Student: The target is the outer-membrane lipoprotein LolB from Hahella: MSKTFSGGRLFATLLTTLVALSGCQLTPPKETTLNAPDDWSQRKSALLAFDHWRLQGKLSVRRGDRLDSAIINEWNQQGERFAIHVSSSLLGLGATQIEGSPKGIRLSQPDNEPLFSERPQQLLEHALGWSIPIESLPYWVRGVPDVREPNQLTFSVDGELISIEQNGWLVEYSRFKQVGDLSLPEKITLTSEDARVKLAITEWRP

The starting design is a 75-residue minibinder: SFLSDPAFILIISILVIEIRRHPNENSIPEARRLLRLLRDRKKSGRGQTEESRRAMDQLHFAGLRFIREQEDAQE

The predicted pose of the binder on its target:
Amino acid sequence: MSKTFSGGRLFATLLTTLVALSGCQLTPPKETTLNAPDDWSQRKSALLAFDHWRLQGKLSVRRGDRLDSAIINEWNQQGERFAIHVSSSLLGLGATQIEGSPKGIRLSQPDNEPLFSERPQQLLEHALGWSIPIESLPYWVRGVPDVREPNQLTFSVDGELISIEQNGWLVEYSRFKQVGDLSLPEKITLTSEDARVKLAITEWRP
Amino acid sequence: SFLSDPAFILIISILVIEIRRHPNENSIPEARRLLRLLRDRKKSGRGQTEESRRAMDQLHFAGLRFIREQEDAQE
């Protein structure tokens, strides 16, 4: 028997077994499905068209043993442009203004020179010590994946979006609110290997 | 790495399963170390198959769910 083929067949068999048993130990215990509801495409299109909005909320960020919190005083999204005003009682994050456009991101803090970068991820990592895909956040806060990147969605059996797996982040939705004709998230948990972010949206202003 | 992709994935899968079955105060640091090993393996993996990348992604997100669940339980 070929030892080379035996190794390959063991790997394929183990992977197939793990995938086939994925509902056991490695998945959430809730009643969920990977099958999108019949109206998902229509809901997704409506949410993607909703690209002018404001929100307010609170967030917390856990990194190792450190837990930081902040207030999102206003997040104003105007198509591909945004302005986020964040205030925090924690060191190094007093009143912070984050402005973005297709040309880049600008970060302004009290008593510091403003920082600009065409590379948002590197700027956030430098300034904050961790980063989040800032270009994906406007999609995720509305309850849709960033369509430019591979993703996997999980739904409740009732058709509610439960999670998005995308770009190394697990995005989980625990509460939605009806705002006009849209169902928009109110509570989101975002998890990576380096950080966990809880976002509580207290107000949507379409 | 000295280990082949199938052997590495098998070992990480077993460790993730054991951490989930027997959670304790060291579970979150252990899970984060396993996730960093997965990340480092993916970055160094010349010649990886799409099947092994998909398996590593599945393990990565399972680990992230575990970390979130354990941190929520501590709150």
């Amino acid at each position: 028997m070929s030892k080379t083929f035996s190794g390959g067949r063991l790997f394929a068999t183990l992977l197939t077994t793990l995938v086939a048993l994925s509902g056991c130990q490695l998945t959430p215990p809730k009643e969920t499905t990977l099958n999108a509801p019949d109206d998902w495409s229509q809901r997704k299109s409506a949410l993607l068209a909703f690209d002018h909005w404001r929100l307010q909320g609170k967030l917390s960020v856990r990194r190792g043993d450190r837990l930081d919190s902040a207030i999102i005083n206003e997040w104003n999204q105007q198509g591909e442009r945004f302005a986020i005003h964040v205030s925090s009682s924690l060191l190094g994050l007093g009143a912070t203004q984050i402005e973005g456009s297709p040309k880049g991101i600008r970060l302004s803090q009290p008593d510091n020179e403003p920082l600009f970068s065409e590379r948002p991820q590197q700027l956030l990592e430098h300034a904050l010590g961790w980063s989040i895909p800032i270009e994906s956040l406007p999609y995720w806060v509305r309850g849709v994946p960033d369509v430019r990147e591979p993703n996997q969605l999980t739904f409740s059996v009732d058709g509610e979006l439960i999670s998005i797996e995308q770009n190394g982040w697990l995005v989980e939705y625990s509460r939605f609110k009806q705002v006009g004709d849209l169902s928009l998230p109110e509570k989101i948990t975002l998890t990576s290997e380096d950080a966990r972010v809880k976002l509580a949206i207290t107000e949507w202003r379409p | 790495s000295f280990l082949s992709d199938p052997a590495f994935i098998l070992i990480i899968s077993i460790l993730v399963i054991e951490i989930r079955r027997h959670p304790n105060e060291n579970s979150i640091p252990e899970a984060r170390r396993l996730l960093r090993l997965l990340r480092d393996r993916k970055k160094s993996g010349r010649g990886q198959t799409e099947e092994s990348r998909r398996a590593m992604d599945q393990l990565h997100f399972a680990g992230l769910r575990f970390i979130r669940e354990q941190e929520d339980a501590q709150e």

How does it sit on the target?

Tutor: It has three helices, but it cannot be placed on LolB with any confidence. All structures and effects here come from structure prediction, not measurement, and real binding may differ.

Student: The first design changes the binder with F61E in helix 3 and E75D at the C-terminus. What happens?

Tutor: Neither Phe61 nor Glu75 has a reliable partner to begin with. Predicted affinity is lower. The placement stays uncertain, so contacts cannot explain why, and both changes are dropped.

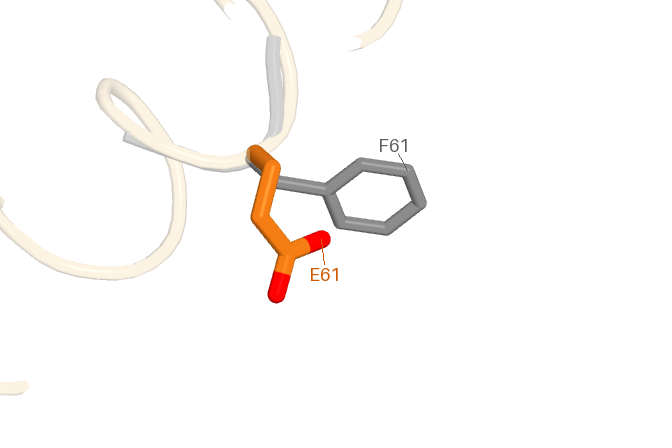
F61E in an overlay, with the old side chain gray and the new one orange; target residues, blue in these close-ups, are too distant to appear here. These views use one predicted model apiece and draw its polar contacts as dashes; the text follows the consensus of the predictions, so the two can differ.

Student: What about R32M, in helix 2?

Tutor: Arg32 likewise has no defined contacts. The change is predicted to impair binding, and there is still no dependable pose to suggest a reason.

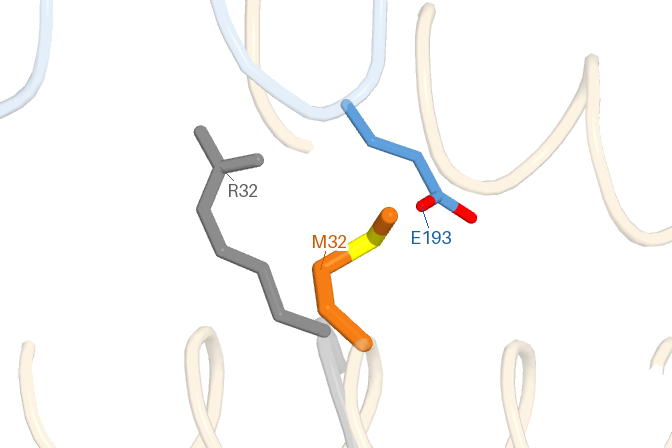
R32M in an overlay, with target Glu193.

Student: And R20Y, in helix 1?

Tutor: No partner can be assigned to Arg20 either. Predicted affinity is much higher, and this design becomes the parent on which further changes are made. The binder now takes a definite position, with Tyr20 against target Ser22 and Gln25. An uncharged side chain may suit this spot better than arginine does.

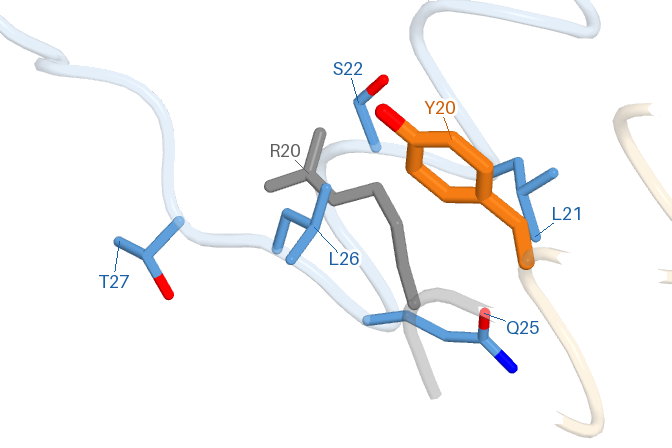
R20Y with target Leu21, Ser22, Gln25, Leu26 and Thr27.

Student: What does H22V do to that parent?

Tutor: His22 lies in the loop after helix 1 and makes no lasting contact with LolB. The change is predicted to be harmful. Val22 makes none either, but the binder shifts: its Ile9 leaves target Phe11, and its Arg32 and Arg36 lose hydrogen bonds to the backbone of target Ser192 and Glu193, respectively. Perhaps the beta-branched valine alters the loop and with it the set of the helices.

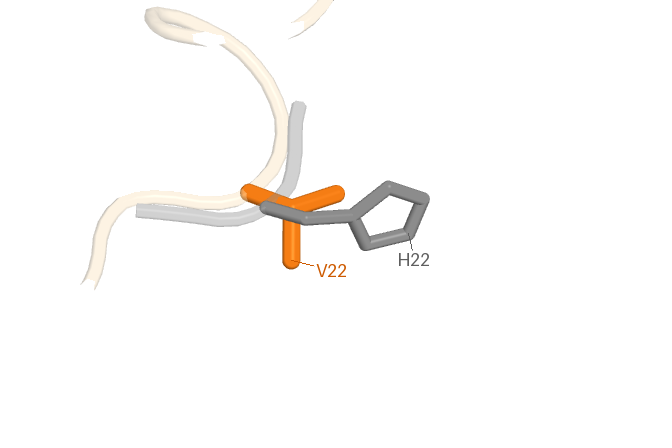
H22V in an overlay, with no target residue near enough to show.

Student: How does E71Q, in helix 3, fare?

Tutor: Glu71 rests against target Arg62 and Arg196, forming a salt bridge with the latter. Predicted affinity is far lower with glutamine, and the binder can no longer be placed reliably. Glutamine has nearly the same shape, so the negative charge is probably what matters beside these arginines.

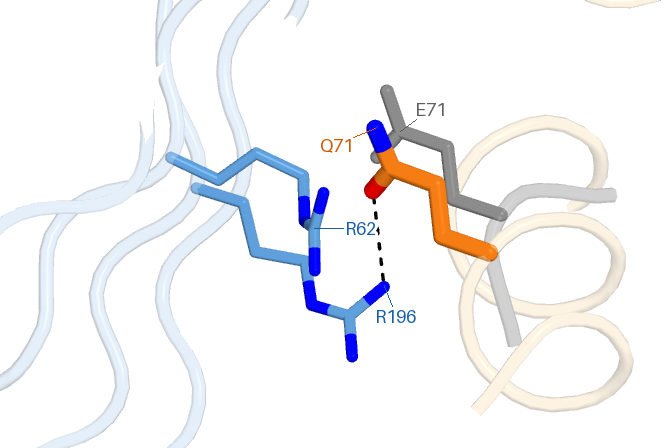
E71Q with target Arg62 and Arg196.

Student: What about R36W, in helix 2?

Tutor: Arg36 lies against target Glu193, hydrogen-bonds to its backbone and forms a salt bridge with target Asp194. Tryptophan is predicted to impair binding. It only grazes Glu193, and hydrogen bonds are also lost from binder Arg32 to the target Ser192 backbone and from binder His60 to Glu193. This acidic loop seems to prefer a flexible, positive side chain to a bulky ring.

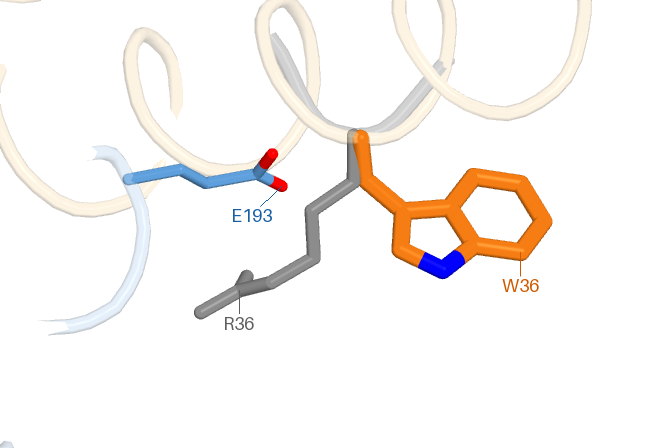
R36W in an overlay, with target Glu193.

Student: Suppose L59Q and L64F come together in helix 3.

Tutor: Leu59 has no consistent target partner, while Leu64 nestles against target Leu170, Thr191 and Ser192. The pair is predicted to be very harmful, leaving no trustworthy pose. Phenylalanine may be too large for that spot, or glutamine may weaken the binder's own hydrophobic packing; the two effects cannot be separated.

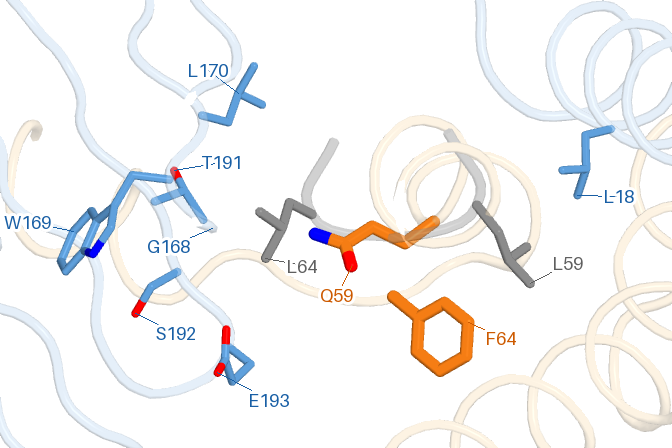
L64F and L59Q in an overlay, with target residues including Leu18, Leu170, Thr191 and Ser192.

Student: And F61V with F66M, in the same helix?

Tutor: In this parent, Phe61 covers target Glu165, Gly168, Trp169 and Leu170, whereas Phe66 has no regular contact with LolB. Predicted affinity is much lower, and the placement becomes uncertain. Valine plausibly cannot cover the surface that the ring does, though the change at 66 could contribute.

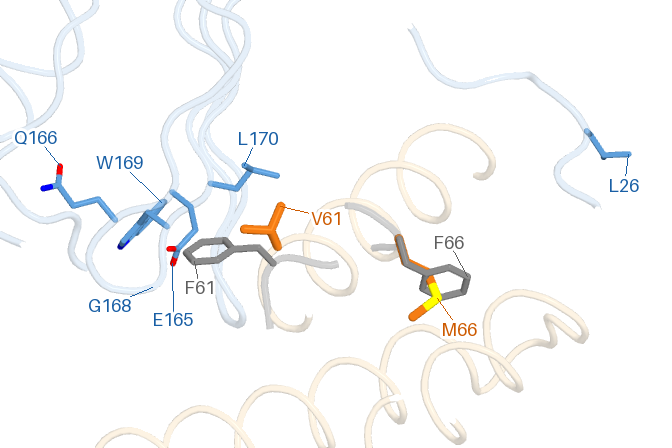
F61V and F66M with target Leu26, Glu165, Gln166, Gly168, Trp169 and Leu170.

Student: Back in the binder's loop, what does H22N do?

Tutor: His22, as before, has no stable hold on the target. The change is predicted to be harmless but brings no gain, so the parent keeps histidine. Asn22 also stays out of the interface. Given the valine result, this loop may simply accommodate polar residues without beta branching more easily.

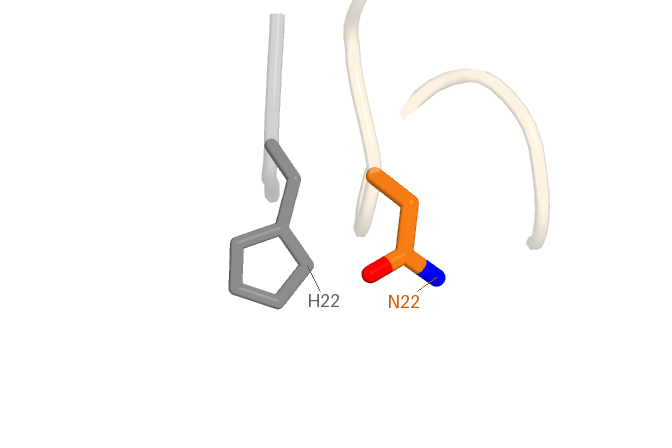
H22N, with no target residue close enough to draw.

Student: What happens with R65A, in helix 3?

Tutor: Arg65 hydrogen-bonds to target Ser163, forms a salt bridge with target Glu165 and leans on target Leu170. Alanine is predicted to impair binding severely, and no convincing pose remains. A methyl group offers neither the charge nor the reach of arginine, and either loss could be responsible.

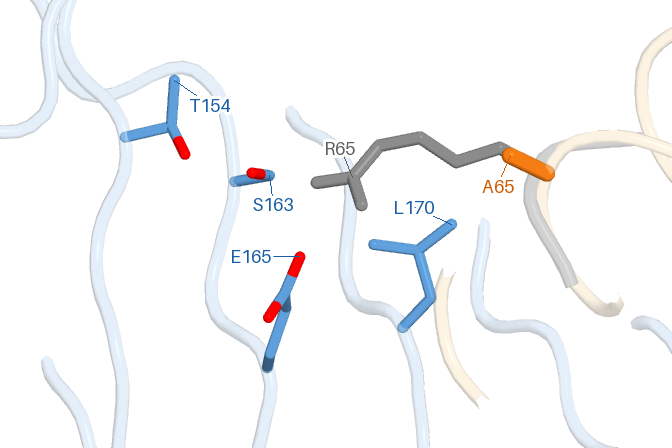
R65A in an overlay, with target Thr154, Ser163, Glu165 and Leu170.

Student: How about V16L in helix 1 with R39K in helix 2?

Tutor: Val16 makes no persistent target contact. Arg39 lies along target Glu193 and forms salt bridges with both it and Asp194. This design has lower predicted affinity. Leu16 finds no partner, and Lys39 keeps only the bridge to Glu193. Binder His60 gains a hydrogen bond to the target Gly168 backbone, but binder Arg32 and Arg36 lose their backbone hydrogen bonds, and Arg36 its packing against Glu193. Arginine's broad charged group may span the two acids better than lysine can, although V16L cannot be ruled out.

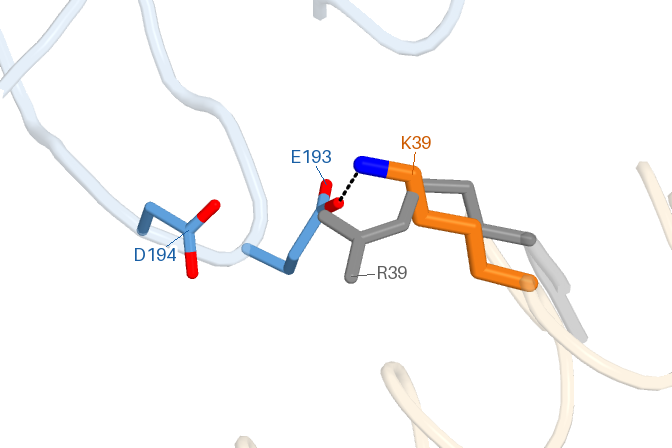
R39K with target Glu193 and Asp194.

Student: What does Y20F do?

Tutor: Tyr20 touches target Ser22 and Gln25. Without its hydroxyl, predicted affinity is about the same, and the parent stays. Phe20 has no lasting target contact, which suggests that the earlier gain owes more to replacing arginine than to tyrosine's particular contacts.

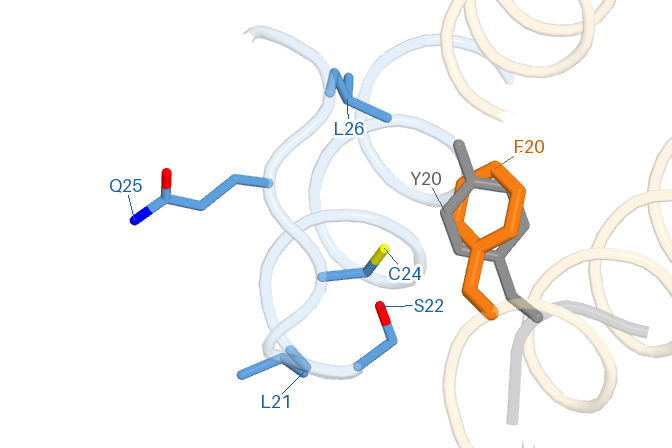
Y20F with target Leu21, Ser22, Cys24, Gln25 and Leu26.

Student: And Y20M?

Tutor: This removes the whole ring from beside target Ser22 and Gln25. It is predicted to improve binding, and the design becomes the parent. Met20 settles against target Leu26 instead. A flexible, nonpolar chain probably fits that leucine well, and the position does not appear to need an aromatic residue.

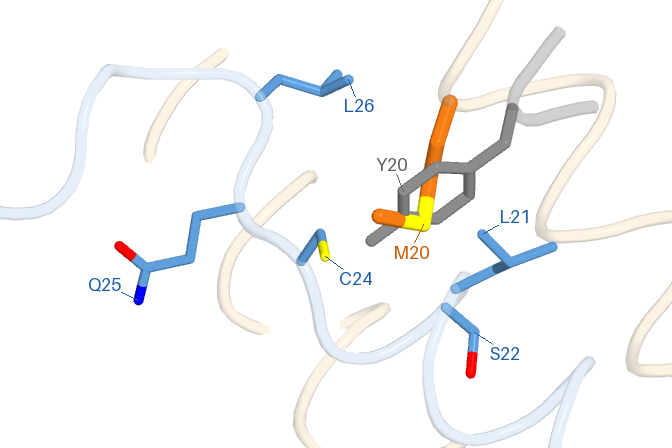
Y20M with target Leu21, Ser22, Cys24, Gln25 and Leu26.

Student: What comes of combining R32V and F61Y?

Tutor: Arg32 hydrogen-bonds to the backbone of target Ser192 and Glu193, and Phe61 lies over target Glu165, Gly168, Trp169 and Leu170. Together the changes are predicted to be helpful, and both are carried forward. Val32 only brushes Glu193. Tyr61 keeps the ring's contacts and adds hydrogen bonds to the backbone of target Gln166 and Gly168. Elsewhere, binder Arg68 gains contact with target Thr189, while binder Arg36 loses its backbone hydrogen bond to Glu193. The added hydroxyl is a plausible source of the gain, but neither change is tried alone.

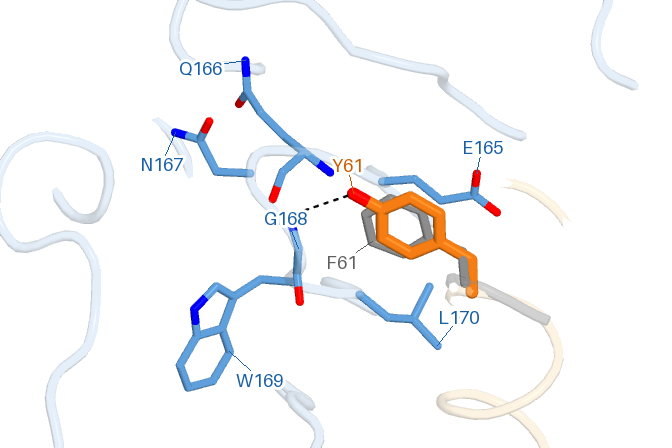
F61Y with target residues Glu165 through Leu170.

Student: How about S52D, in helix 3?

Tutor: Ser52 has no regular partner on LolB. Predicted affinity is essentially unchanged, so serine stays. Asp52 finds no partner either, which may be why the charge is tolerated. Binder Ile9 picks up target Phe11, while binder Arg68 slips off target Thr189.

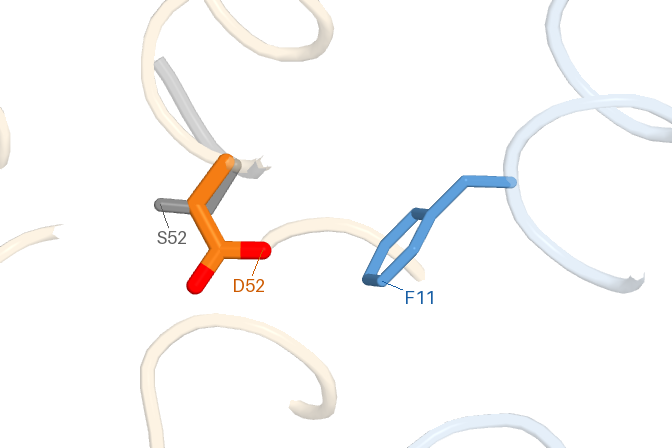
S52D in an overlay, with target Phe11.

Student: And Q58W with L59M, further along that helix?

Tutor: Gln58 makes only glancing contact with target Thr16, as does Leu59 with target Val19. Predicted affinity is far lower. The binder shifts, leaving Trp58 just reaching target Gln152 and Met59 without a stable partner. Binder Leu10, Val32 and His60 gain packing against target Leu18, Glu193 and Gly168, respectively, but Tyr61 loses its backbone hydrogen bonds and its packing against Gly168. The new contacts apparently do not compensate for disturbing that tyrosine, and either change could cause the shift.

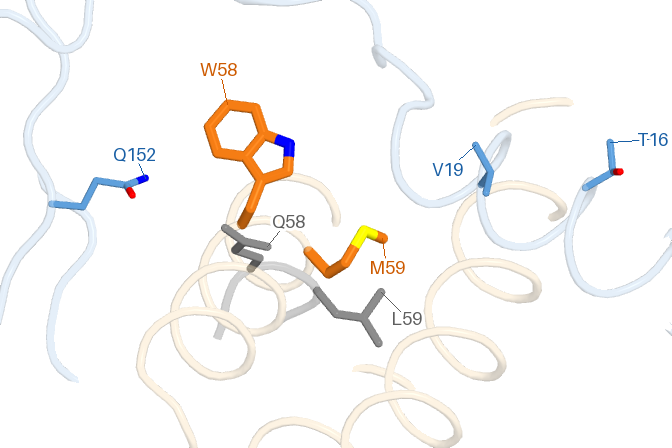
Q58W and L59M with target Thr16, Val19 and Gln152.

Student: What about P6H in helix 1 with L59S?

Tutor: Pro6 lightly touches target Gly8 and Phe11, and Leu59 skims target Val19. The pair is predicted to impair binding greatly, and the pose becomes unreliable. Such faint contacts hardly explain that. Every design replacing Leu59 has much lower predicted affinity, hinting that it supports the binder's fold, but each also carries a second change.

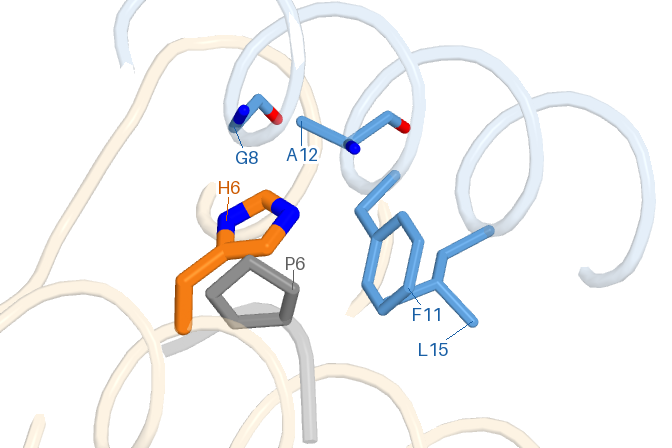
P6H in an overlay, with target Gly8, Phe11, Ala12 and Leu15.

Student: Which design comes out best overall?

Tutor: The one carrying R20M, reached by way of tyrosine, together with R32V and F61Y: SFLSDPAFILIISILVIEIMRHPNENSIPEAVRLLRLLRDRKKSGRGQTEESRRAMDQLHYAGLRFIREQEDAQE

Its predicted affinity is much higher than the starting design's, and its interface is modelled with confidence.

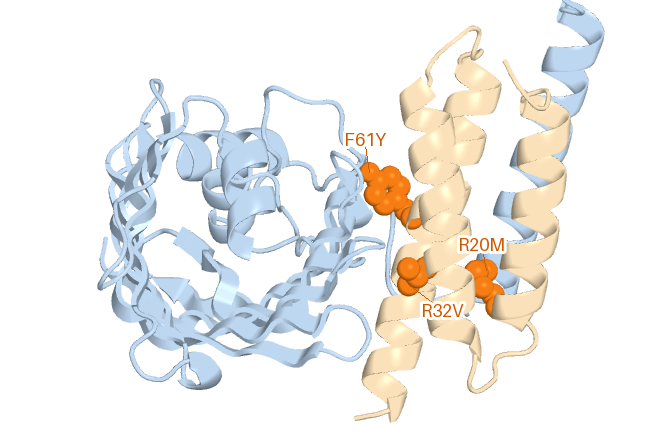
The whole final complex, with the target pale blue, the binder pale orange and the side chains that differ from the start as orange spheres.

Student: So what does this target want from a binder?

Tutor: The predictions favor helix 3 lying across the target's strands around Leu170. Binder Tyr61, Leu64 and Arg65 all meet that leucine, suggesting a ring that can hydrogen-bond at 61, a medium aliphatic chain at 64 and a long, positive one at 65. Matching charges continue along the binder: Arg68 pairs with target Glu172, Glu71 with target Arg196, and Asp72 and Glu75 with target Lys198. Of these, only Glu71 is changed alone, and its charge appears crucial.

At the target's acidic Glu193 and Asp194, the predictions favor arginines at binder positions 36 and 39, with His60 adding a hydrogen bond to Glu193. Helix 1 supplies nonpolar contacts: Ile9 and Leu10 against target Leu15, Ile17 against target Leu18, and Met20 against target Leu26.

They disfavor arginine at binder position 20, valine at 22, tryptophan at 36, alanine at 65 and a neutral amide at 71. Less certainly, because those changes come in pairs, they also disfavor replacing Leu59, removing the ring at 61 or enlarging Leu64.